Interviewer: The target is chicken brain-derived neurotrophic factor, BDNF: HSDPARRGELSVCDSTSEWVTAAEKKTAVDMSGATVTVLEKVPVPKGQLKQYFYETKCNPKGYTKEGCRGIDKRHWNSQCRTTQSYVRALTMDNKKRVGWRFIRIDTSCVCTLTIKRGR

The starting design is an 83-residue minibinder: GREIYFNVRDFVRDGRPWVRINLGGHTVTMPAETFRRLMRAALRGEDADVERFLRRQLPDIRDERAFQELADLFISLLRLLAQ

Predicted structure:
């Protein structure tokens, strides 16, 4: 319940999360690597359903946009990188076939390290 | 018509597959086996089985009209997911 920073805990990477509608997303890559259209509106008998996705990505305005917190810069290059996972979505392929497919969305922000040369 | 947002997510909990559905500001979470059973029920028109599940998951919805509207949308979503 308490703020991690108040307990001396800092995230290694700053991230932001938001609900993103299909209209904002427009297209995505499915599990086969194909680009598919993400359907915005799905008509149903008593209205219409709209797709949205909860995305988490590295914060482009965060203090960690140029490197991870808590990393010894003498020995490591560090970078916060947005990573993806698959979620169910109603989509259309390039042949206009509508179907449920798994698409990649942004789901985390992780620190990637490489060793600096000469150290 | 009314526009209602939805999201469906598969995840793993305790080594088992689970599904979380967000629909109209409500969240319903279930094992993947339950999700498949509900999809079959929705396809077969066995709405009472789905409604019974939804009542257990969302006991705080006391307005019967509001509950029925949500249940109708949930059943419609299950049918779409089952295709």
């Amino acid at each position: 319940h308490s703020d991690p920073a108040r307990r001396g805990e800092l995230s290694v990477c700053d991230s932001t999360s938001e609900w993103v509608t299909a209209a904002e997303k427009k297209t995505a890559v499915d599990m086969s690597g194909a680009t598919v259209t993400v359907l915005e509106k799905v008509p149903v008998p008593k209205g219409q359903l709209k797709q949205y996705f909860y995305e988490t990505k590295c914060n482009p305005k965060g203090y960690t946009k140029e490197g991870c917190r808590g990393i010894d810069k003498r020995h490591w290059n560090s970078q916060c990188r947005t990573t993806q996972s698959y979620v169910r979505a109603l989509t259309m392929d390039n042949k206009k076939r509508v179907g449920w497919r798994f698409i990649r969305i942004d789901t985390s922000c992780v620190c990637t390290l490489t060793i600096k040369r000469g150290r | 018509g009314r526009e209602i947002y939805f999201n469906v997510r598969d995840f793993v909990r305790d080594g088992r597959p689970w599904v979380r559905i967000n629909l109209g500001g409500h969240t319903v979470t279930m094992p993947a086996e339950t999700f498949r059973r509900l999809m079959r029920a929705a396809l077969r028109g066995e709405d009472a089985d789905v409604e019974r599940f939804l009542r257990r998951q969302l006991p705080d919805i006391r307005d019967e009209r509001a509950f029925q509207e949500l249940a109708d949308l949930f059943i419609s979503l299950l049918r779409l997911l089952a295709q």

Where do they meet?

Designer: The binder's first strand pairs with the target's backbone at Q48, K50 and Y52, while its third helix lies against target V42, V44, K46, L49 and W100. All structures and outcomes here are computed, with no laboratory measurement behind them. Each trial is compared with the baseline, the best design so far.

Interviewer: First-strand F6 contacts target L49, K50, Q51 and W100; second-strand N22 grazes target W19 and Y52. Which way does F6Y/N22S shift affinity?

Designer: Sharply downward, by prediction. No reliable bound arrangement emerges, so contacts cannot say which replacement is responsible.

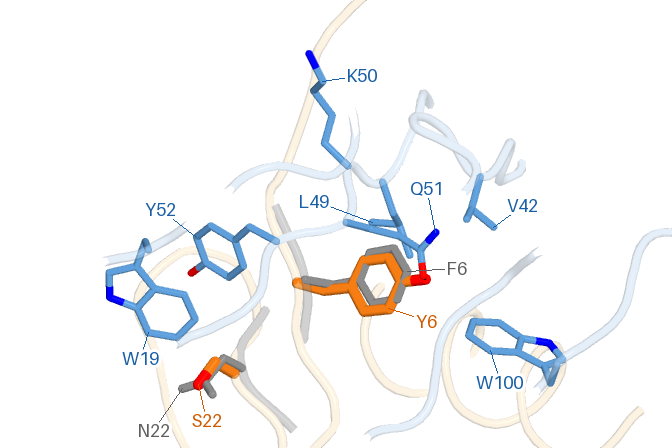
F6Y/N22S, with old side chains gray, new ones orange, and target residues including W19, L49 and Y52 blue. Dashes in these pictures mark polar contacts in a single prediction; a bond that most other predictions lack is treated as absent in the text.

Interviewer: First-strand D10 forms a salt bridge with target R88 and touches F102. Is F6Y/D10N an upgrade?

Designer: More of a predicted sidegrade, so it is not kept. Y6 hydrogen-bonds to target Q51 but leaves W100, and N10 loses the bridge. Tyrosine seems tolerable here, pointing to N22S or that pairing for the previous drop.

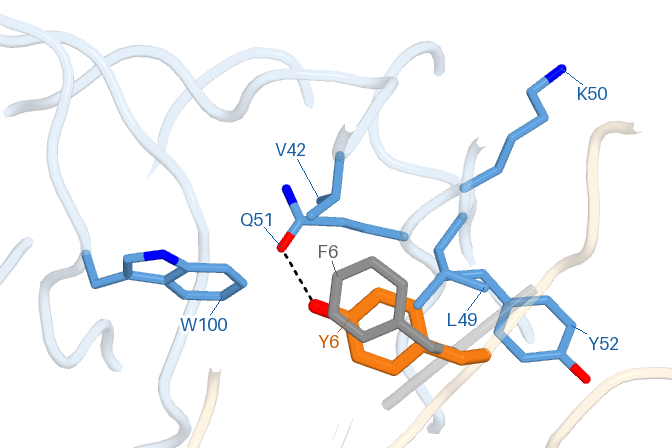
F6Y beside target L49, Q51 and W100.

Interviewer: On the same strand, N7 touches target W19 and Y52 and hydrogen-bonds to the Y52 backbone; R9 skims target Y54, V87 and I105. Where, if anywhere, would N7V/R9I move binding?

Designer: Downward, in the prediction. V7 retains only target Y52, and I9 has no lasting partner. Valine's side chain cannot make that hydrogen bond, which may contribute.

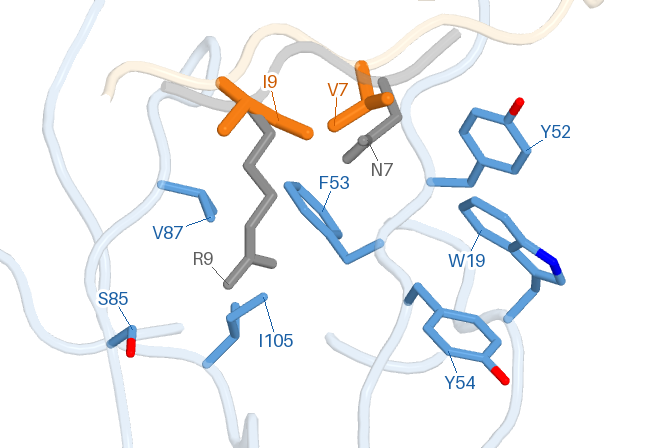
N7V/R9I near target W19, Y52 and Y54.

Interviewer: First-strand Y5 rests against target T21, K50 and Y52; binder loop residue I61 makes no regular contact. What is the forecast for Y5L/I61F?

Designer: Predicted affinity is about unchanged, and the baseline stays. L5 keeps target K50 and Y52 but loses T21, while F61 stays uninvolved. A ring at position 5 appears dispensable.

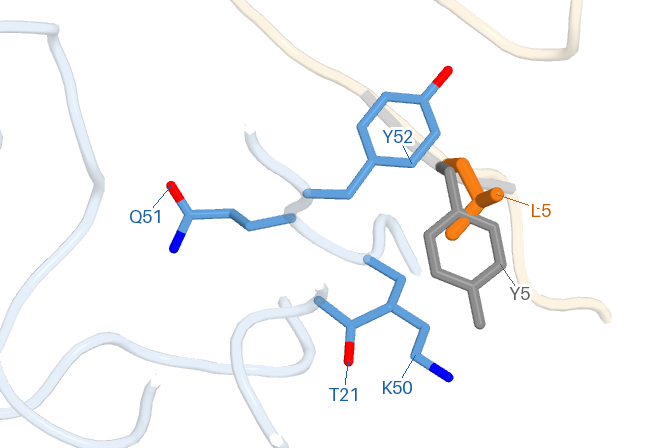
Y5L with target T21, K50 and Y52.

Interviewer: First-strand E3 forms salt bridges with target K41 and K50, and third-helix S76 touches target V44. Is E3W/S76M an upgrade?

Designer: No, a large predicted downgrade, with no dependable placement of the binder. Removing an acid beside two lysines is a plausible cause, though the longer methionine could also matter.

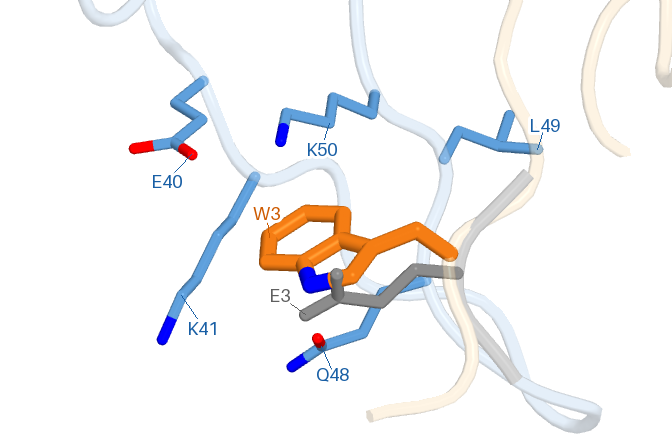
E3W near target K41, Q48 and K50.

Interviewer: Third-helix D72 forms a salt bridge with target K46. Where would N7V/D72Y, which also removes the asparagine facing target Y52, move binding?

Designer: Far downward, as modelled. The complex is too uncertain to read, but losing polar anchors on both strand and helix may be costly.

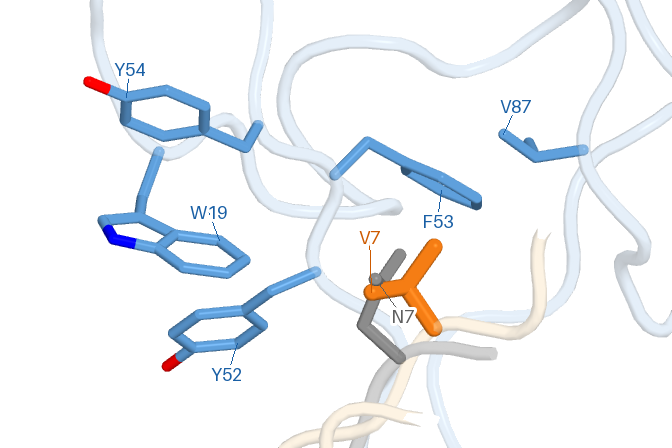
N7V with target W19, Y52 and F53.

Interviewer: Binder I4 pairs through its backbone with target Q48 and K50, as F6 does with target K50 and Y52. Which way does I4Q/F6L shift affinity?

Designer: Neither way appreciably, by prediction, so the baseline stands. Both pairings survive, although L6's side chain keeps only target L49. Backbone bonds need no particular side chain, which may explain the tolerance.

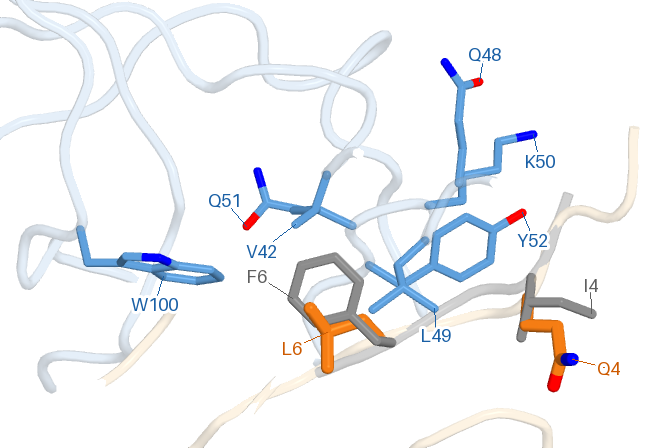
I4Q/F6L along target Q48, L49, K50 and Y52.

Interviewer: E3N/F6T replaces the acid facing target K41 and K50 and the ring over target L49. An upgrade?

Designer: No, a steep predicted downgrade, without a trustworthy docked structure. Asparagine lacks the charge and threonine offers little hydrophobic surface; either might hurt.

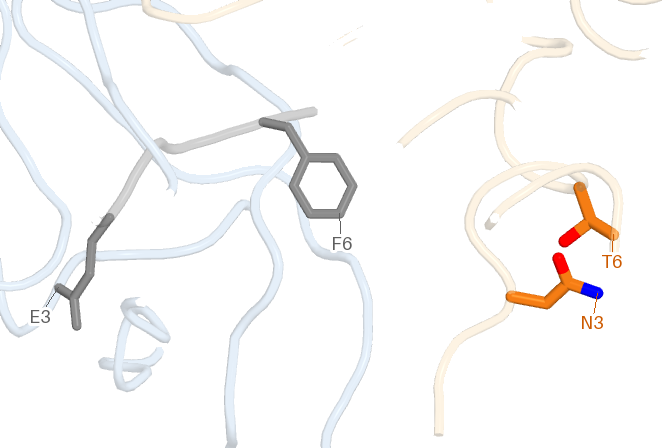
E3N/F6T, with the old binder overlaid on the new pose and no target residue near enough to draw.

Interviewer: Binder Y5 touches target T21, K50 and Y52, while third-helix S76 and L77 meet target V44 and L49, respectively. Where would Y5D/S76F/L77Y take binding?

Designer: A long way down, the prediction says, and the binder's position becomes uncertain. The new rings may crowd the helix face, or aspartate may suit position 5 poorly.

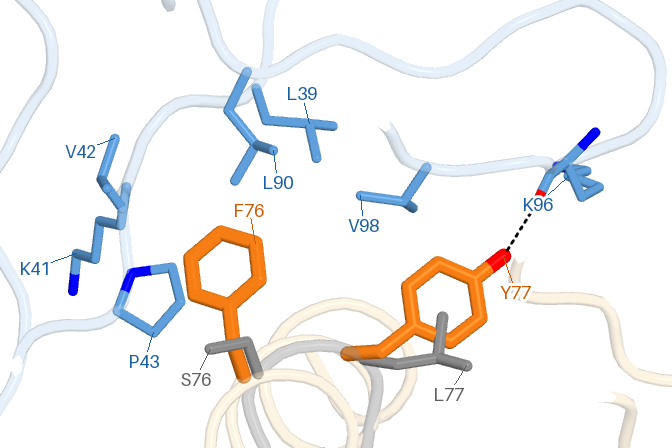
S76F/L77Y near target V42, P43 and L90, with the old binder overlaid on the new pose.

Interviewer: Third-helix L80 touches target V42, and its backbone hydrogen-bonds to W100. What is the forecast for N7W/D72W/L80I, which also replaces the polar partners of target Y52 and K46?

Designer: Predicted affinity drops. W7 touches target W19 and Y52, W72 covers target V44, P45 and K46, and I80 adds packing against target W100. Position 7's hydrogen bond and position 72's salt bridge disappear, and the extra bulk apparently does not compensate.

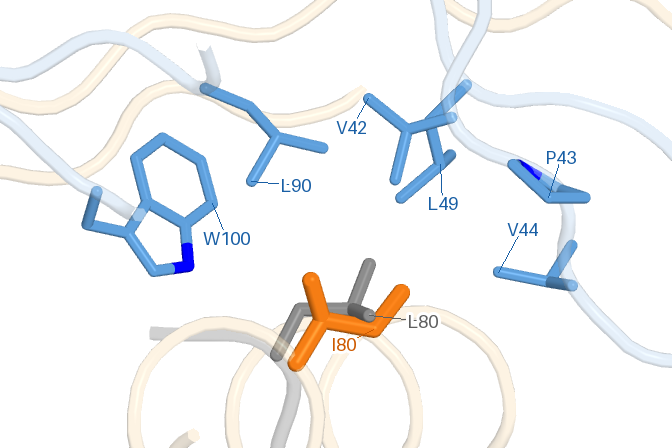
L80I among target V42, L90 and W100.

Interviewer: Y5W/R9L enlarges the ring over target T21, K50 and Y52 and removes the arginine near target V87. Is that an upgrade?

Designer: No, a predicted downgrade. W5 adds target Q51 and L9 finds no stable partner. Binder N7 loses target W19 and trades its bond to the Y52 backbone for another to that residue, so disturbing this neighbor may be the cost.

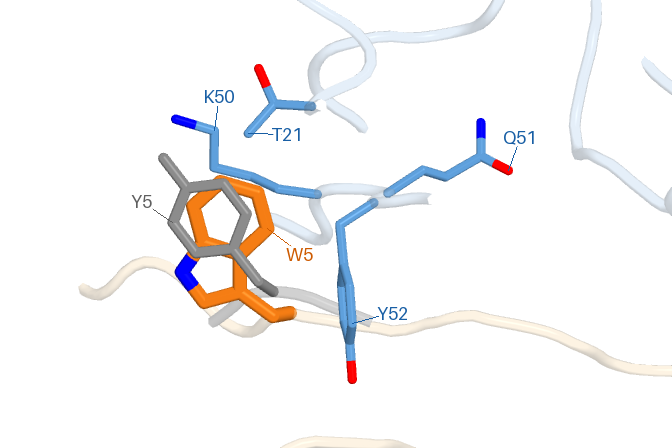
Y5W against target T21, K50, Q51 and Y52.

Interviewer: First-strand V8 touches target R88, and I4 pairs with target Q48 and K50. In what direction, if any, would I4V/V8I move binding?

Designer: Upward, by prediction, making this the baseline. V4 preserves the pairing, I8 reaches target W100 as well as R88, and binder L73 meets target L49. Isoleucine's extra carbon may fill space, though neither replacement is tested alone.

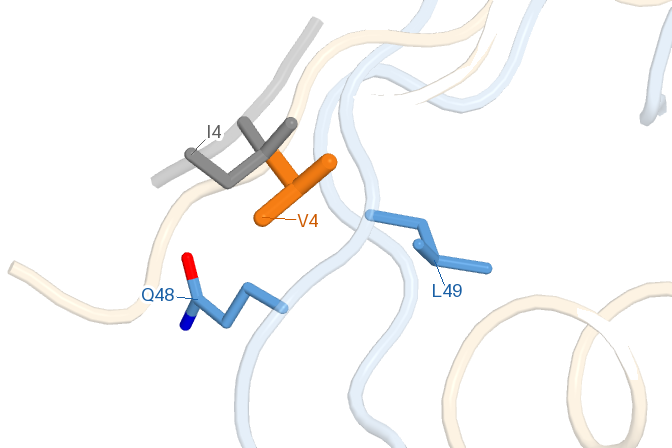
I4V beside target Q48 and L49.

Interviewer: Binder F6 now contacts target L49, K50 and Q51, and binder L77 also touches L49. Which way does F6W/L77Y shift affinity?

Designer: Predicted affinity falls steeply, and no convincing complex forms. Two larger side chains may overcrowd target L49. Both trials containing L77Y fare badly, but neither isolates it.

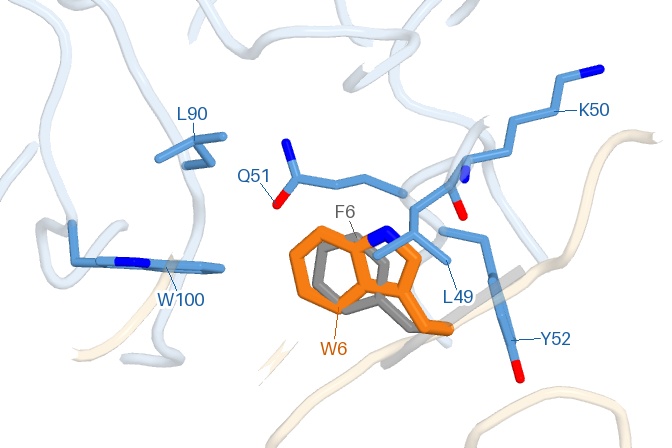
F6W near target L49, Q51 and W100.

Interviewer: First-strand R2 pairs with the backbone of target Q48, and third-helix L73 touches target L49. Is R2K/L73F an upgrade?

Designer: Yes, a predicted upgrade, and both carry forward. K2 keeps the pairing, while F73 spreads across target V44, K46, G47 and L49. The ring's fit against that loop is the likelier explanation, though R2K may contribute.

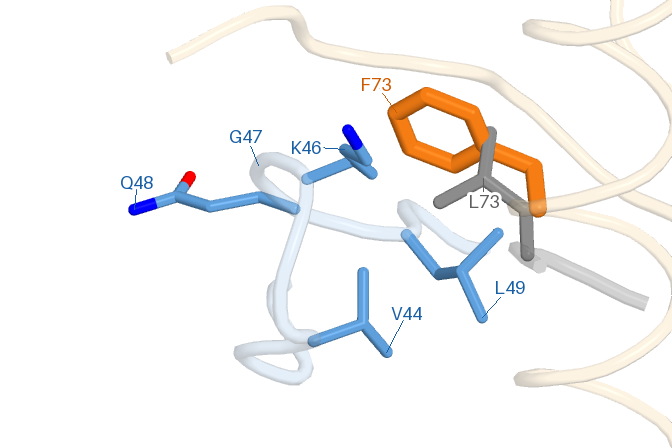
L73F with target V44, K46, G47 and L49.

Interviewer: Second-helix E51 has no consistent target contact, and third-helix L81 touches target W100. Where would E51K/L81M move binding?

Designer: Slightly upward, as modelled, and both join the baseline. Flexible M81 reaches target R88 as well as W100, while K51 remains unengaged and binder E3 loses its bridge to target K41. The added reach may help, but the charge reversal could too.

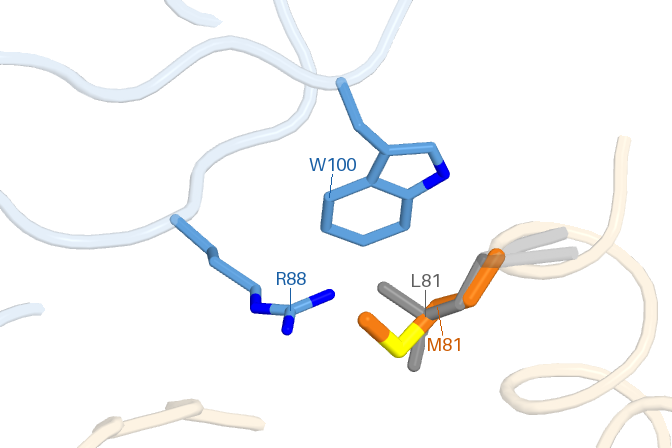
L81M beside target R88 and W100.

Interviewer: Binder N22 brushes target W19 and Y52, first-helix F35 just reaches target R88, and binder D72 touches target K46. What is the forecast for N22H/F35E/D72E?

Designer: Predicted affinity rises, and all three are kept. H22 rests against target W19, E35 forms a salt bridge with target R88, and E72 stays against target K46, although binder M81 loses R88. Ring packing and charge pairing plausibly help, in unknown shares.

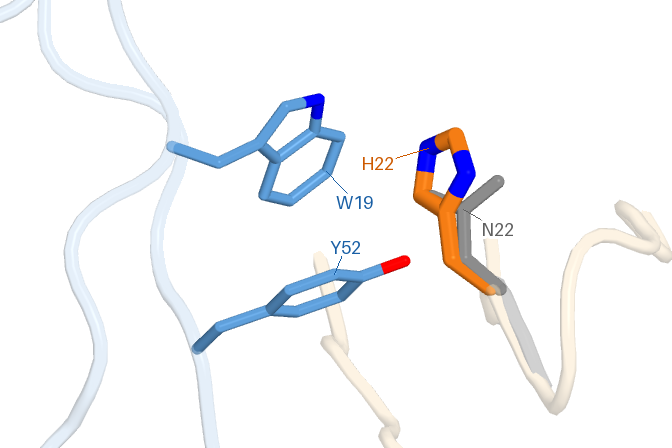
N22H with target W19 and Y52.

Interviewer: Which design ranks highest overall?

Designer: The one carrying R2K/I4V/V8I/N22H/F35E/E51K/D72E/L73F/L81M. Its interface is confidently modelled, and it is predicted to bind far better than the start: GKEVYFNIRDFVRDGRPWVRIHLGGHTVTMPAETERRLMRAALRGEDADVKRFLRRQLPDIRDERAFQELAEFFISLLRLMAQ

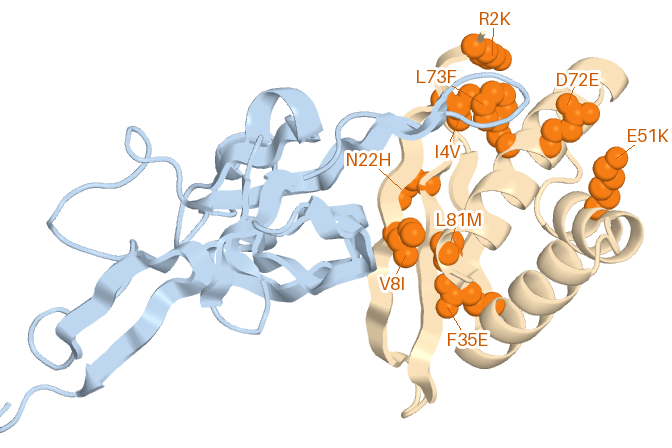
The whole final complex, target pale blue and binder pale orange, with side chains that differ from the start as orange spheres.

Interviewer: What does this target want from a binder?

Designer: The predictions favor a strand whose positions 2, 4 and 6 pair with the target's backbone at Q48, K50 and Y52. Along it, they favor glutamate at 3 facing target K50, asparagine at 7 bonding to target Y52, and isoleucine at 8 against target R88 and W100. Positions 5 and 6 suit a single aromatic ring or leucine.

On the third helix, they favor phenylalanine at 73 against the target's loop, an acid at 72 near target K46, and leucine or methionine at 77, 80 and 81 over target L49, V42 and W100. Histidine at 22 meets target W19, and acids at 10 and 35 pair with target R88, though the one at 10 seems dispensable.

They disfavor variants that remove the charge at 3 or the hydrogen bond at 7, put small polar residues or tryptophan at 5 or 6, or enlarge 76 and 77. Because the replacements come in combinations, each single-position preference remains an inference.